# Mutating a minibinder against a clostridial ACT domain-containing protein

The target is an ACT domain-containing protein from Clostridia.

Target sequence: MAIRQLSVFVENKKGSLHEITDVLAKAGLDLRSMCVADTQNFGIVRIITNDPDKAAKILTDEGHAANIREVAAFAVPDVPGGLAKALNLLETNGENIEYMYALVTSAEGKAYTVMRTDDTARTEALLAANGIEILVDANL

Starting binder: MSDEEVAKILRVIMKVLPKMIKKYPKQTPEYNNVAMDFPEDMLKAIKNGESKEEMEKEVLKFLKEMYEVHLKYLASQ

Modelled complex:
Amino acid sequence: MAIRQLSVFVENKKGSLHEITDVLAKAGLDLRSMCVADTQNFGIVRIITNDPDKAAKILTDEGHAANIREVAAFAVPDVPGGLAKALNLLETNGENIEYMYALVTSAEGKAYTVMRTDDTARTEALLAANGIEILVDANL
Amino acid sequence: MSDEEVAKILRVIMKVLPKMIKKYPKQTPEYNNVAMDFPEDMLKAIKNGESKEEMEKEVLKFLKEMYEVHLKYLASQ
């Protein structure tokens, strides 16, 4: 049920992102969202794709470090304060948010968010119990 | 430990481990998780301003975990 995120290690060197996206594009993979978290010399590219297992295998066969982790995915109203209300709910209930980012594609009037916590199922259950729409592969 | 040193360690590991993965393909997800936990943990450590000593402990933890995964591959022959 949880969305499966591809994570890829990159060095912050010329061409690193192009190499990864080129490998995936040549394999016919659709990149639905991408987020980069980096420091001065390395980073982690977080990717939502239509086939994360195929992507991870291709990248690791090419010598890249990559894995797949579950992330919470949910929709909020695309209005001022919509995301902030969801974040307040999670923080007041003791959820530890490791990172989050927006999905590029979303339904009209909605903002789609992915979020990593230490327990995806608990996070999604809390959101759903408070009327927040949980996203699955069919929504993406 | 600097992020440049992290990158060098992973580069070396990624040159070596394709040969081991080829021999033990059923262990690939476990290997991949250990290999990615290290840069994820180091990214958090750097952003949290952890000491050099604390980051060096994370390197030793990673090396131990990678070694243990490798032993599991060998034992599964």
């Amino acid at each position: 049920m949880a969305i499966r995120q591809l994570s890829v290690f990159v060095e912050n060197k010329k061409g690193s992102l192009h190499e990864i996206t080129d490998v995936l594009a040549k394999a016919g993979l659709d990149l639905r969202s991408m987020c980069v978290a980096d420091t001065q010399n390395f980073g982690i590219v977080r990717i939502i794709t239509n086939d994360p297992d195929k992507a991870a295998k291709i990248l690791t066969d090419e010598g890249h470090a990559a894995n797949i982790r579950e992330v919470a995915a949910f929709a909020v109203p695309d209005v001022p304060g919509g995301l902030a209300k969801a974040l307040n709910l999670l923080e007041t209930n003791g959820e530890n948010i490791e990172y989050m980012y927006a999905l590029v594609t979303s339904a009209e009037g909605k903002a789609y968010t992915v979020m990593r916590t230490d327990d995806t199922a608990r996070t999604e259950a809390l959101l759903a119990a408070n009327g927040i729409e949980i996203l699955v592969d069919a929504n993406l | 430990m600097s992020d440049e040193e992290v990158a060098k360690i992973l580069r070396v590991i990624m040159k070596v481990l394709p040969k081991m993965i080829k021999k033990y393909p059923k262990q690939t997800p476990e290997y991949n998780n250990v290999a990615m936990d290290f840069p994820e943990d180091m990214l958090k450590a750097i952003k949290n301003g952890e000491s050099k000593e604390e980051m060096e402990k994370e390197v030793l933890k990673f090396l131990k975990e990678m070694y243990e995964v490798h032993l599991k591959y060998l034992a599964s022959q």

All structures and binding changes here are computational predictions, not measurements.

## 1. What do N32E and E40Q do?

On the binder's second helix, Asn32 rests against target Asn67, while Glu40 touches target Ile44 and forms a salt bridge with Arg46. The modelled interaction gets weaker, so the starting design stays. Glu32 only grazes the target, and Gln40 trades the salt bridge for a hydrogen bond; either could contribute.

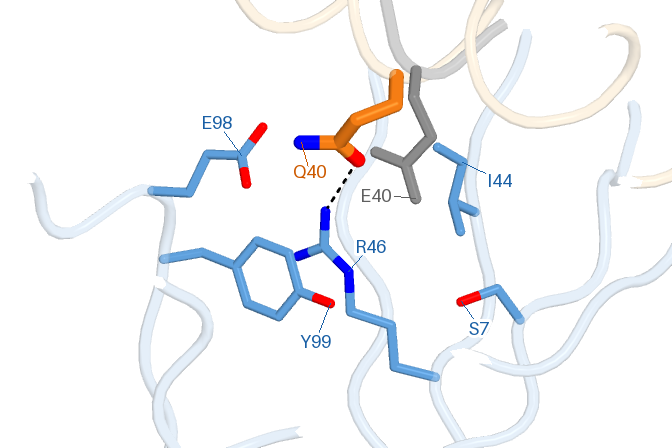
E40Q near target Ile44 and Arg46, with the old side chain gray, the new one orange and target residues blue. Throughout, dashed lines are the polar contacts of just the one model drawn; the text goes by what most predictions agree on, which may be fewer bonds.

## 2. How do E4Q, M42F and I46P fare?

Binder Glu4, on the first helix, touches target Asn41. Binder Met42 grazes target Phe42, and Ile46 lies against Thr39 and Phe42. The modelled interaction is far weaker, with no reliable docking. Proline may disrupt the second helix, though its effect is not isolated.

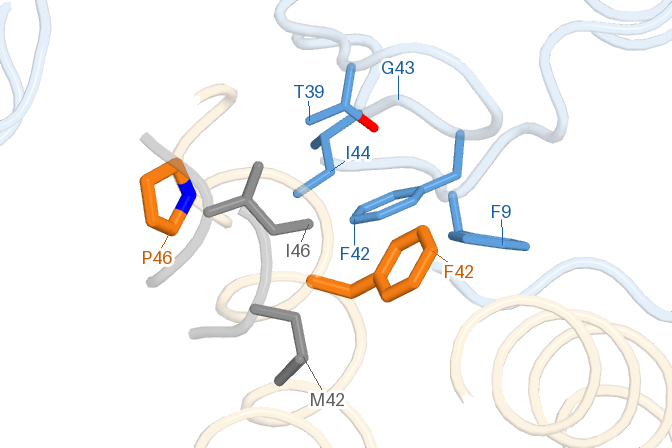
I46P and M42F overlaid on the earlier pose, near target Thr39 and Phe42.

## 3. What happens with D37W and K44S?

Binder Asp37 and Lys44 form salt bridges with target Arg69 and Glu98, respectively. This mutant greatly weakens the modelled interaction and has no dependable placement. Removing two charge pairs at once is a plausible cause.

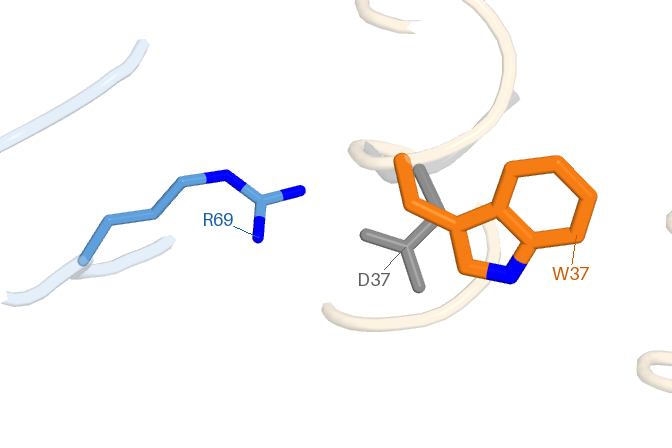
D37W beside target Arg69.

## 4. What about N32L, N33D and I46V?

Binder Asn32 and Asn33 both meet target Asn67, with Asn33 also touching Arg69, while Ile46 covers target Thr39 and Phe42. The modelled interaction hardly changes, and the mutations are not kept. Leu32 reaches target Thr60 and Asp33 pairs with Arg69, but the shorter Val46 loses Phe42. Gains and losses may cancel.

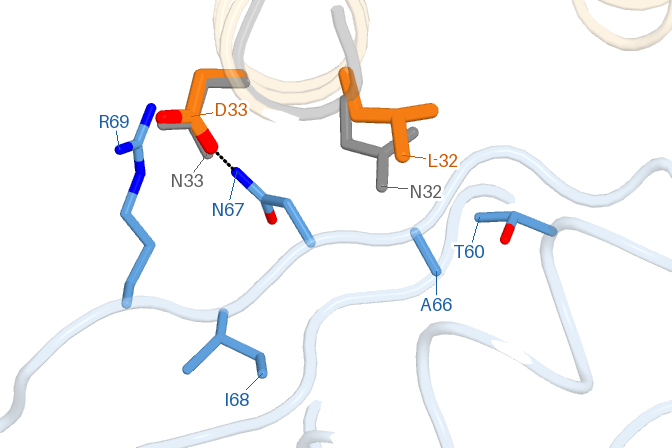
N33D and N32L near target Thr60, Asn67 and Arg69.

## 5. What comes of L10F, M14I and E40F?

Binder Leu10 touches target Phe9, Met14 touches Ala65, and Glu40 meets Ile44 and Arg46. A much weaker modelled interaction results, with no trustworthy pose. Two new aromatic rings might crowd the interface, but there are no contacts to confirm this.

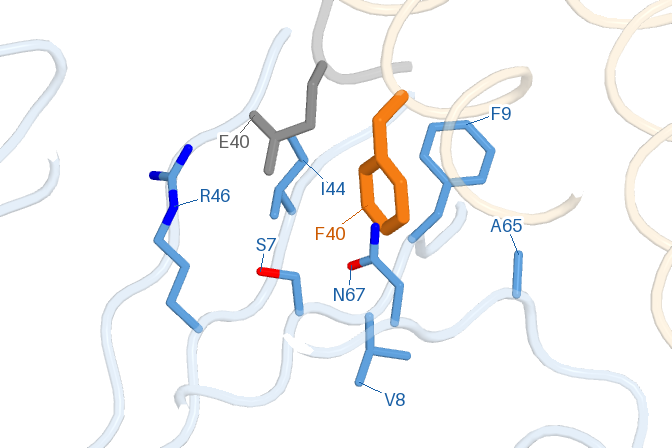
E40F near target Phe9, Ile44 and Arg46.

## 6. How does M42F do alongside L43H?

Binder Met42 skims target Phe42, and Leu43 nestles against target Ala37, Asp38 and Phe42. The modelled interaction weakens sharply, and the binder's position becomes uncertain. Polar histidine may suit this patch poorly, although M42F could also be responsible.

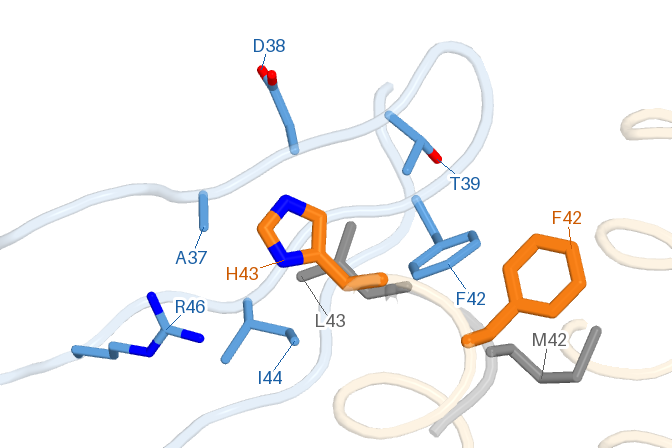
L43H and M42F near target Ala37, Asp38 and Phe42.

## 7. What is the effect of E40V and I46L?

Binder Glu40 contacts target Ile44 and Arg46, and binder Ile46 contacts Thr39 and Phe42. The modelled interaction holds about level, so the starting design stays. Val40 keeps Ile44, Leu46 keeps Phe42, and binder Leu43 picks up Thr39. The Arg46 salt bridge seems dispensable in this combination.

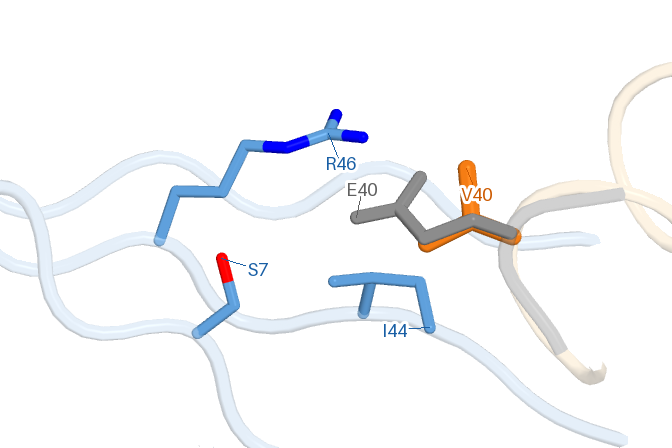
E40V near target Ile44 and Arg46.

## 8. What follows from D3E and D37N?

Binder Asp3 hydrogen-bonds to the target's loop from Thr39 to Asn41, and Asp37 pairs with Arg69. Here the modelled interaction gets weaker. Glu3 only brushes Thr39, perhaps being too long to fit the loop, while neutral Asn37 offers Arg69 a hydrogen bond in place of a salt bridge.

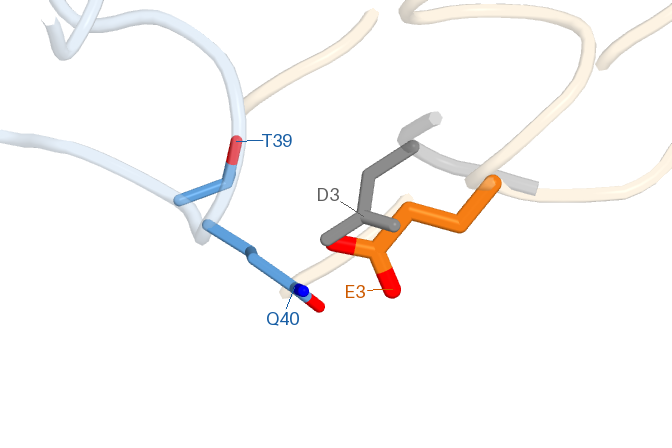
D3E near target Thr39 and Gln40, with the old binder overlaid on the new pose.

## 9. How do R11Q, M14F and M42F play out?

Binder Arg11 forms a salt bridge with target Glu11, Met14 touches Ala65, and Met42 grazes target Phe42. The modelled interaction loses strength. Gln11 has no lasting partner, and Phe14 meets target Phe9 and Phe42. The binder shifts, losing contacts at Leu10, Asn32 and Asn33, which may outweigh the new packing.

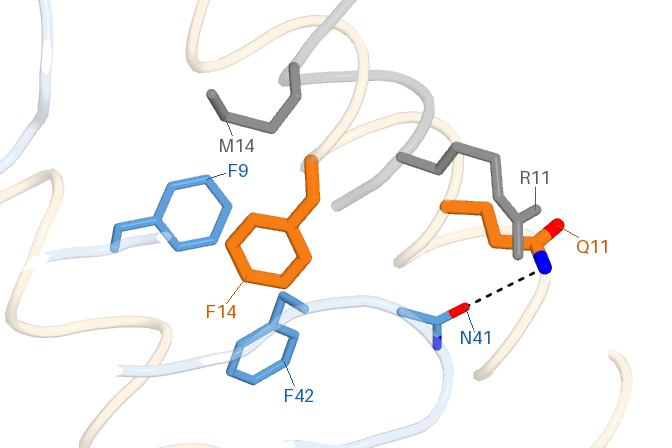
M14F and R11Q near target Phe9, Asn41 and Phe42, with the old binder overlaid on the new pose.

## 10. Where do D3Q, A7M and M36Q lead?

Binder Asp3 holds the target's loop, with Ala7 lightly touching nearby. Binder Met36 lies across the target's strands, against Ser7 to Phe9, Ile44 and Ala65 to Asn67. The modelled interaction becomes far weaker, and no credible pose emerges. A polar group in this central, largely nonpolar site is one possible cause.

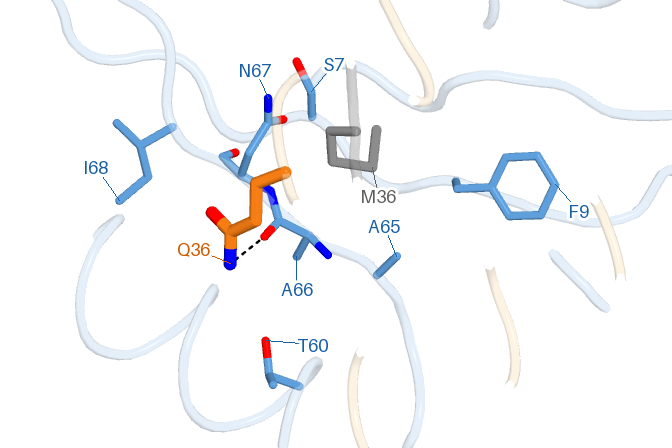
M36Q near target Phe9, Ala65 and Asn67.

## 11. What do E4K, R11I and P18I bring?

On the binder's first helix, Glu4 touches target Asn41, Arg11 pairs with Glu11, and Pro18 has no regular contact. The modelled interaction gets stronger, making this the best design so far. Lys4 only skims the loop, Ile11 lies against target Glu11 and Asn41, and Ile18 reaches Phe9. Binder Ile21 and Lys22 gain contacts around target Gly63. Replacing proline may let the helix sit closer, though no mutation can be credited alone.

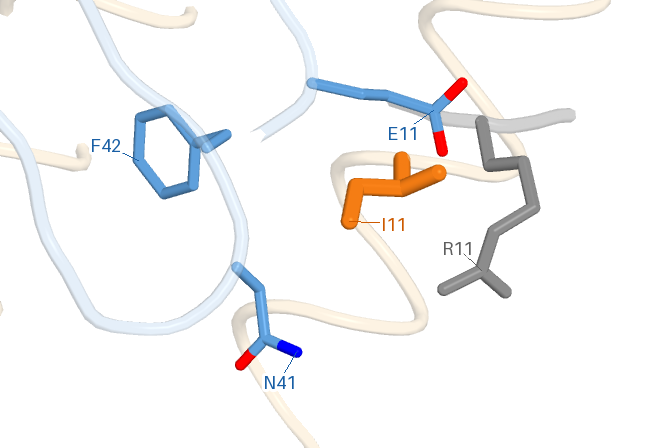
R11I near target Glu11 and Asn41, with the old binder overlaid on the new pose.

## 12. What happens when L17V accompanies N32L?

Binder Leu17 has no persistent target contact, and Asn32 rests on target Asn67. The modelled interaction strengthens, and this mutant becomes the best design so far. Val17 stays clear of the target, Leu32 meets Thr60, and binder Ile18 moves from target Phe9 to Gly63. Leucine's nonpolar packing may help, although mutant 4 also carried it without a net gain.

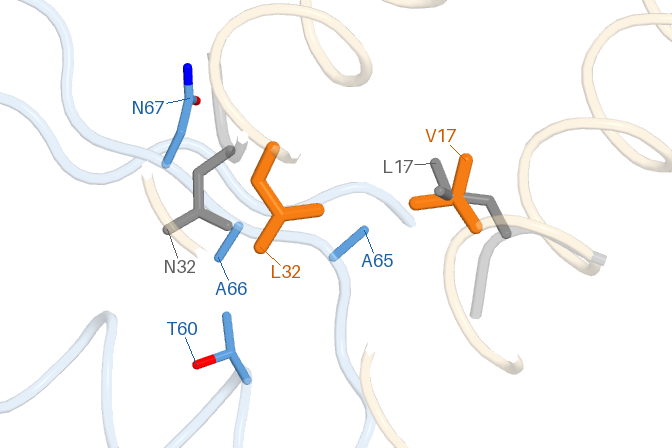
N32L and L17V near target Thr60, Ala65 and Asn67.

## 13. How do N33D and E40D fare together?

Binder Asn33 hydrogen-bonds to target Asn67, and Glu40 meets Ile44 and Arg46. The modelled interaction is much weaker than in mutant 12, which remains the best design so far. Both aspartates form salt bridges, with target Arg69 and Arg46, but the Asn67 bond and Ile44 packing disappear. Since mutant 4 tolerated N33D, the shortened Asp40 is the likelier cause.

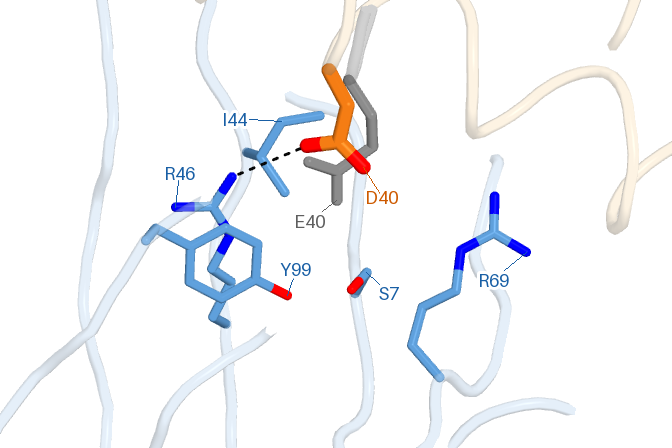
E40D near target Ile44 and Arg46.

## 14. What do M36E and D37L change?

Binder Met36 fills the central site by target Phe9, and Asp37 pairs with Arg69. A large drop in the modelled interaction follows, without reliable docking. Burying a charge and removing a salt bridge could each be costly.

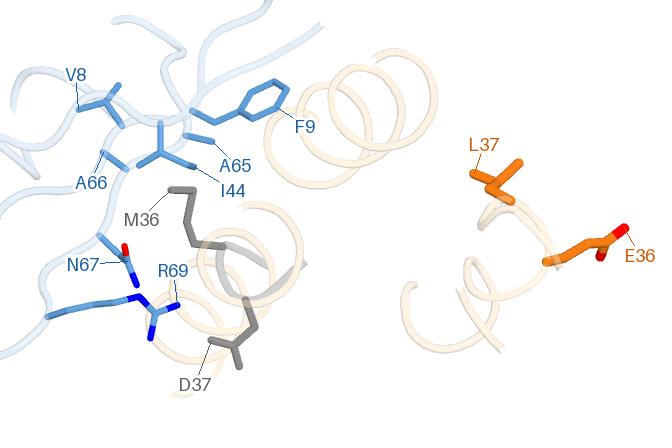
M36E and D37L overlaid on the earlier pose, near target Phe9 and Arg69.

## 15. What results from E40A and L43M?

Binder Glu40 contacts target Ile44 and Arg46, while Leu43 touches Ala37 to Thr39 and Phe42. The modelled interaction weakens. Met43 extends to target Gly43 and Ile44, but Ala40 loses Arg46 and scarcely reaches Ile44, which binder Pro39 also loses. Alanine may be too small here.

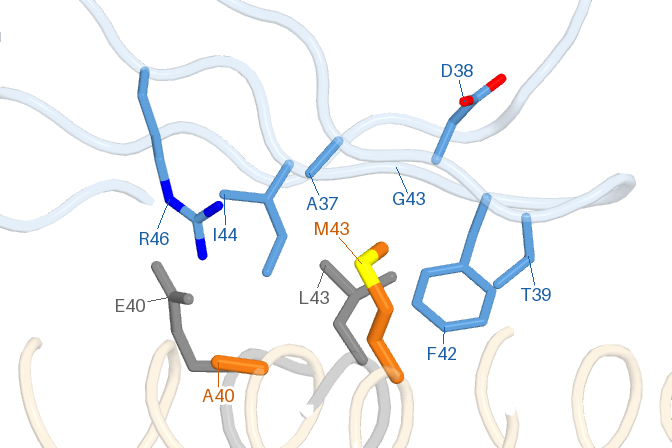
L43M and E40A near target Phe42, Ile44 and Arg46.

## 16. What about K15Y, T28Q and L43R?

Binder Lys15 grazes target Glu11, Thr28 has no stable contact, and Leu43 occupies the patch by target Ala37 and Phe42. The modelled interaction comes out far weaker. Tyr15 and Gln28 find no lasting partners, and Arg43 brings its positive charge close to target Arg46, making repulsion a likely contributor.

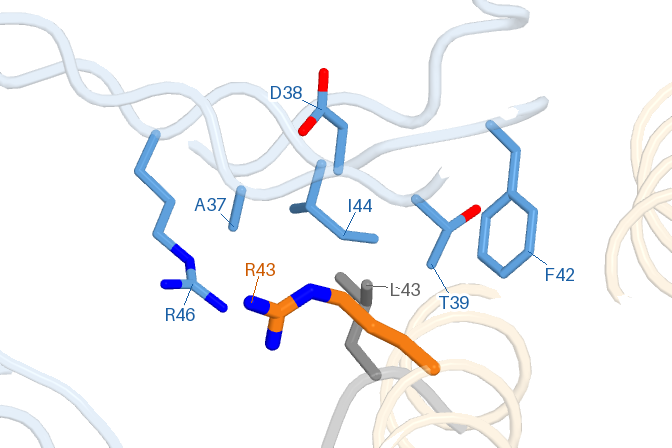
L43R near target Ala37, Phe42 and Arg46.

## 17. How does M36E do with K47F?

Binder Met36 spans the target's strands, whereas Lys47 makes no consistent contact. The modelled interaction falls steeply, leaving the pose unresolved. All three mutants replacing Met36 share this result, suggesting that the site prefers a nonpolar side chain, though each carries other mutations.

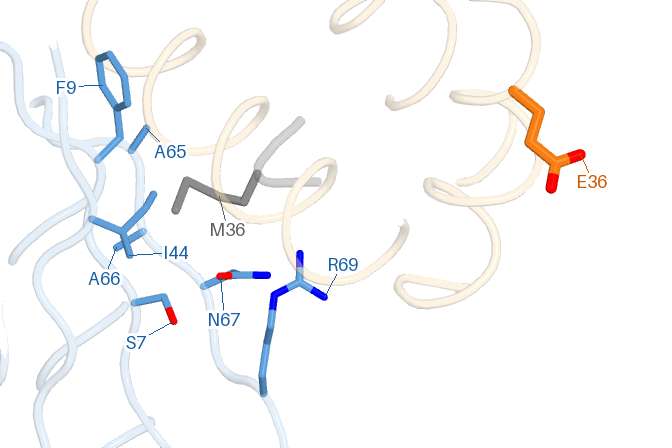
M36E overlaid on the earlier pose, near target Phe9, Ile44 and Ala65.

## 18. What do N33D and P39A do?

Binder Asn33 hydrogen-bonds to target Asn67, and Pro39 rests on Phe9 and Ile44. The modelled interaction gets stronger, and both mutations are kept. Asp33 retains the Asn67 bond and adds a salt bridge to Arg69, while Ala39 touches the target only lightly. Alanine may favor a more regular helix, which could matter because N33D brought no net gain in its other combinations.

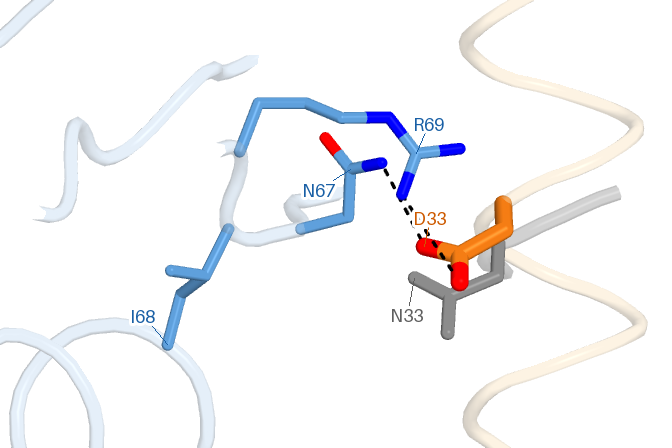
N33D near target Asn67 and Arg69.

## What does this target want from a binder?

The best design overall is mutant 18, carrying E4K, R11I, L17V, P18I, N32L, N33D and P39A. Its modelled interaction is far stronger than the starting design's, and its interface is confidently predicted.

Final binder: MSDKEVAKILIVIMKVVIKMIKKYPKQTPEYLDVAMDFAEDMLKAIKNGESKEEMEKEVLKFLKEMYEVHLKYLASQ

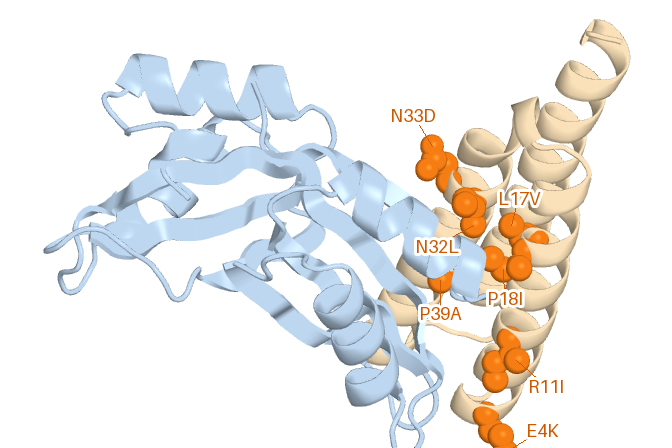
The final complex, with the target pale blue, the binder pale orange and mutated side chains as orange spheres.

The predictions favor a nonpolar center, with binder Met36, Leu10, Ile11 and Met14 around target Phe9, and Val6, Leu43 and Ile46 around target Phe42. Binder Ile18, Ile21 and Leu32 extend the packing toward target Thr60, Gly63 and Ala65.

At the edges, they favor aspartates: binder Asp3 for the target's Thr39 to Asn41 loop, and Asp33 and Asp37 for target Arg69. Binder position 40 appears to need contact with target Ile44, which glutamate provides while also pairing with Arg46.

Judging from mutations that always came in combination, the predictions argue against polar or charged residues at binder positions 36 and 43, proline within the contacting helices, and losing the aspartate at 3 or 37.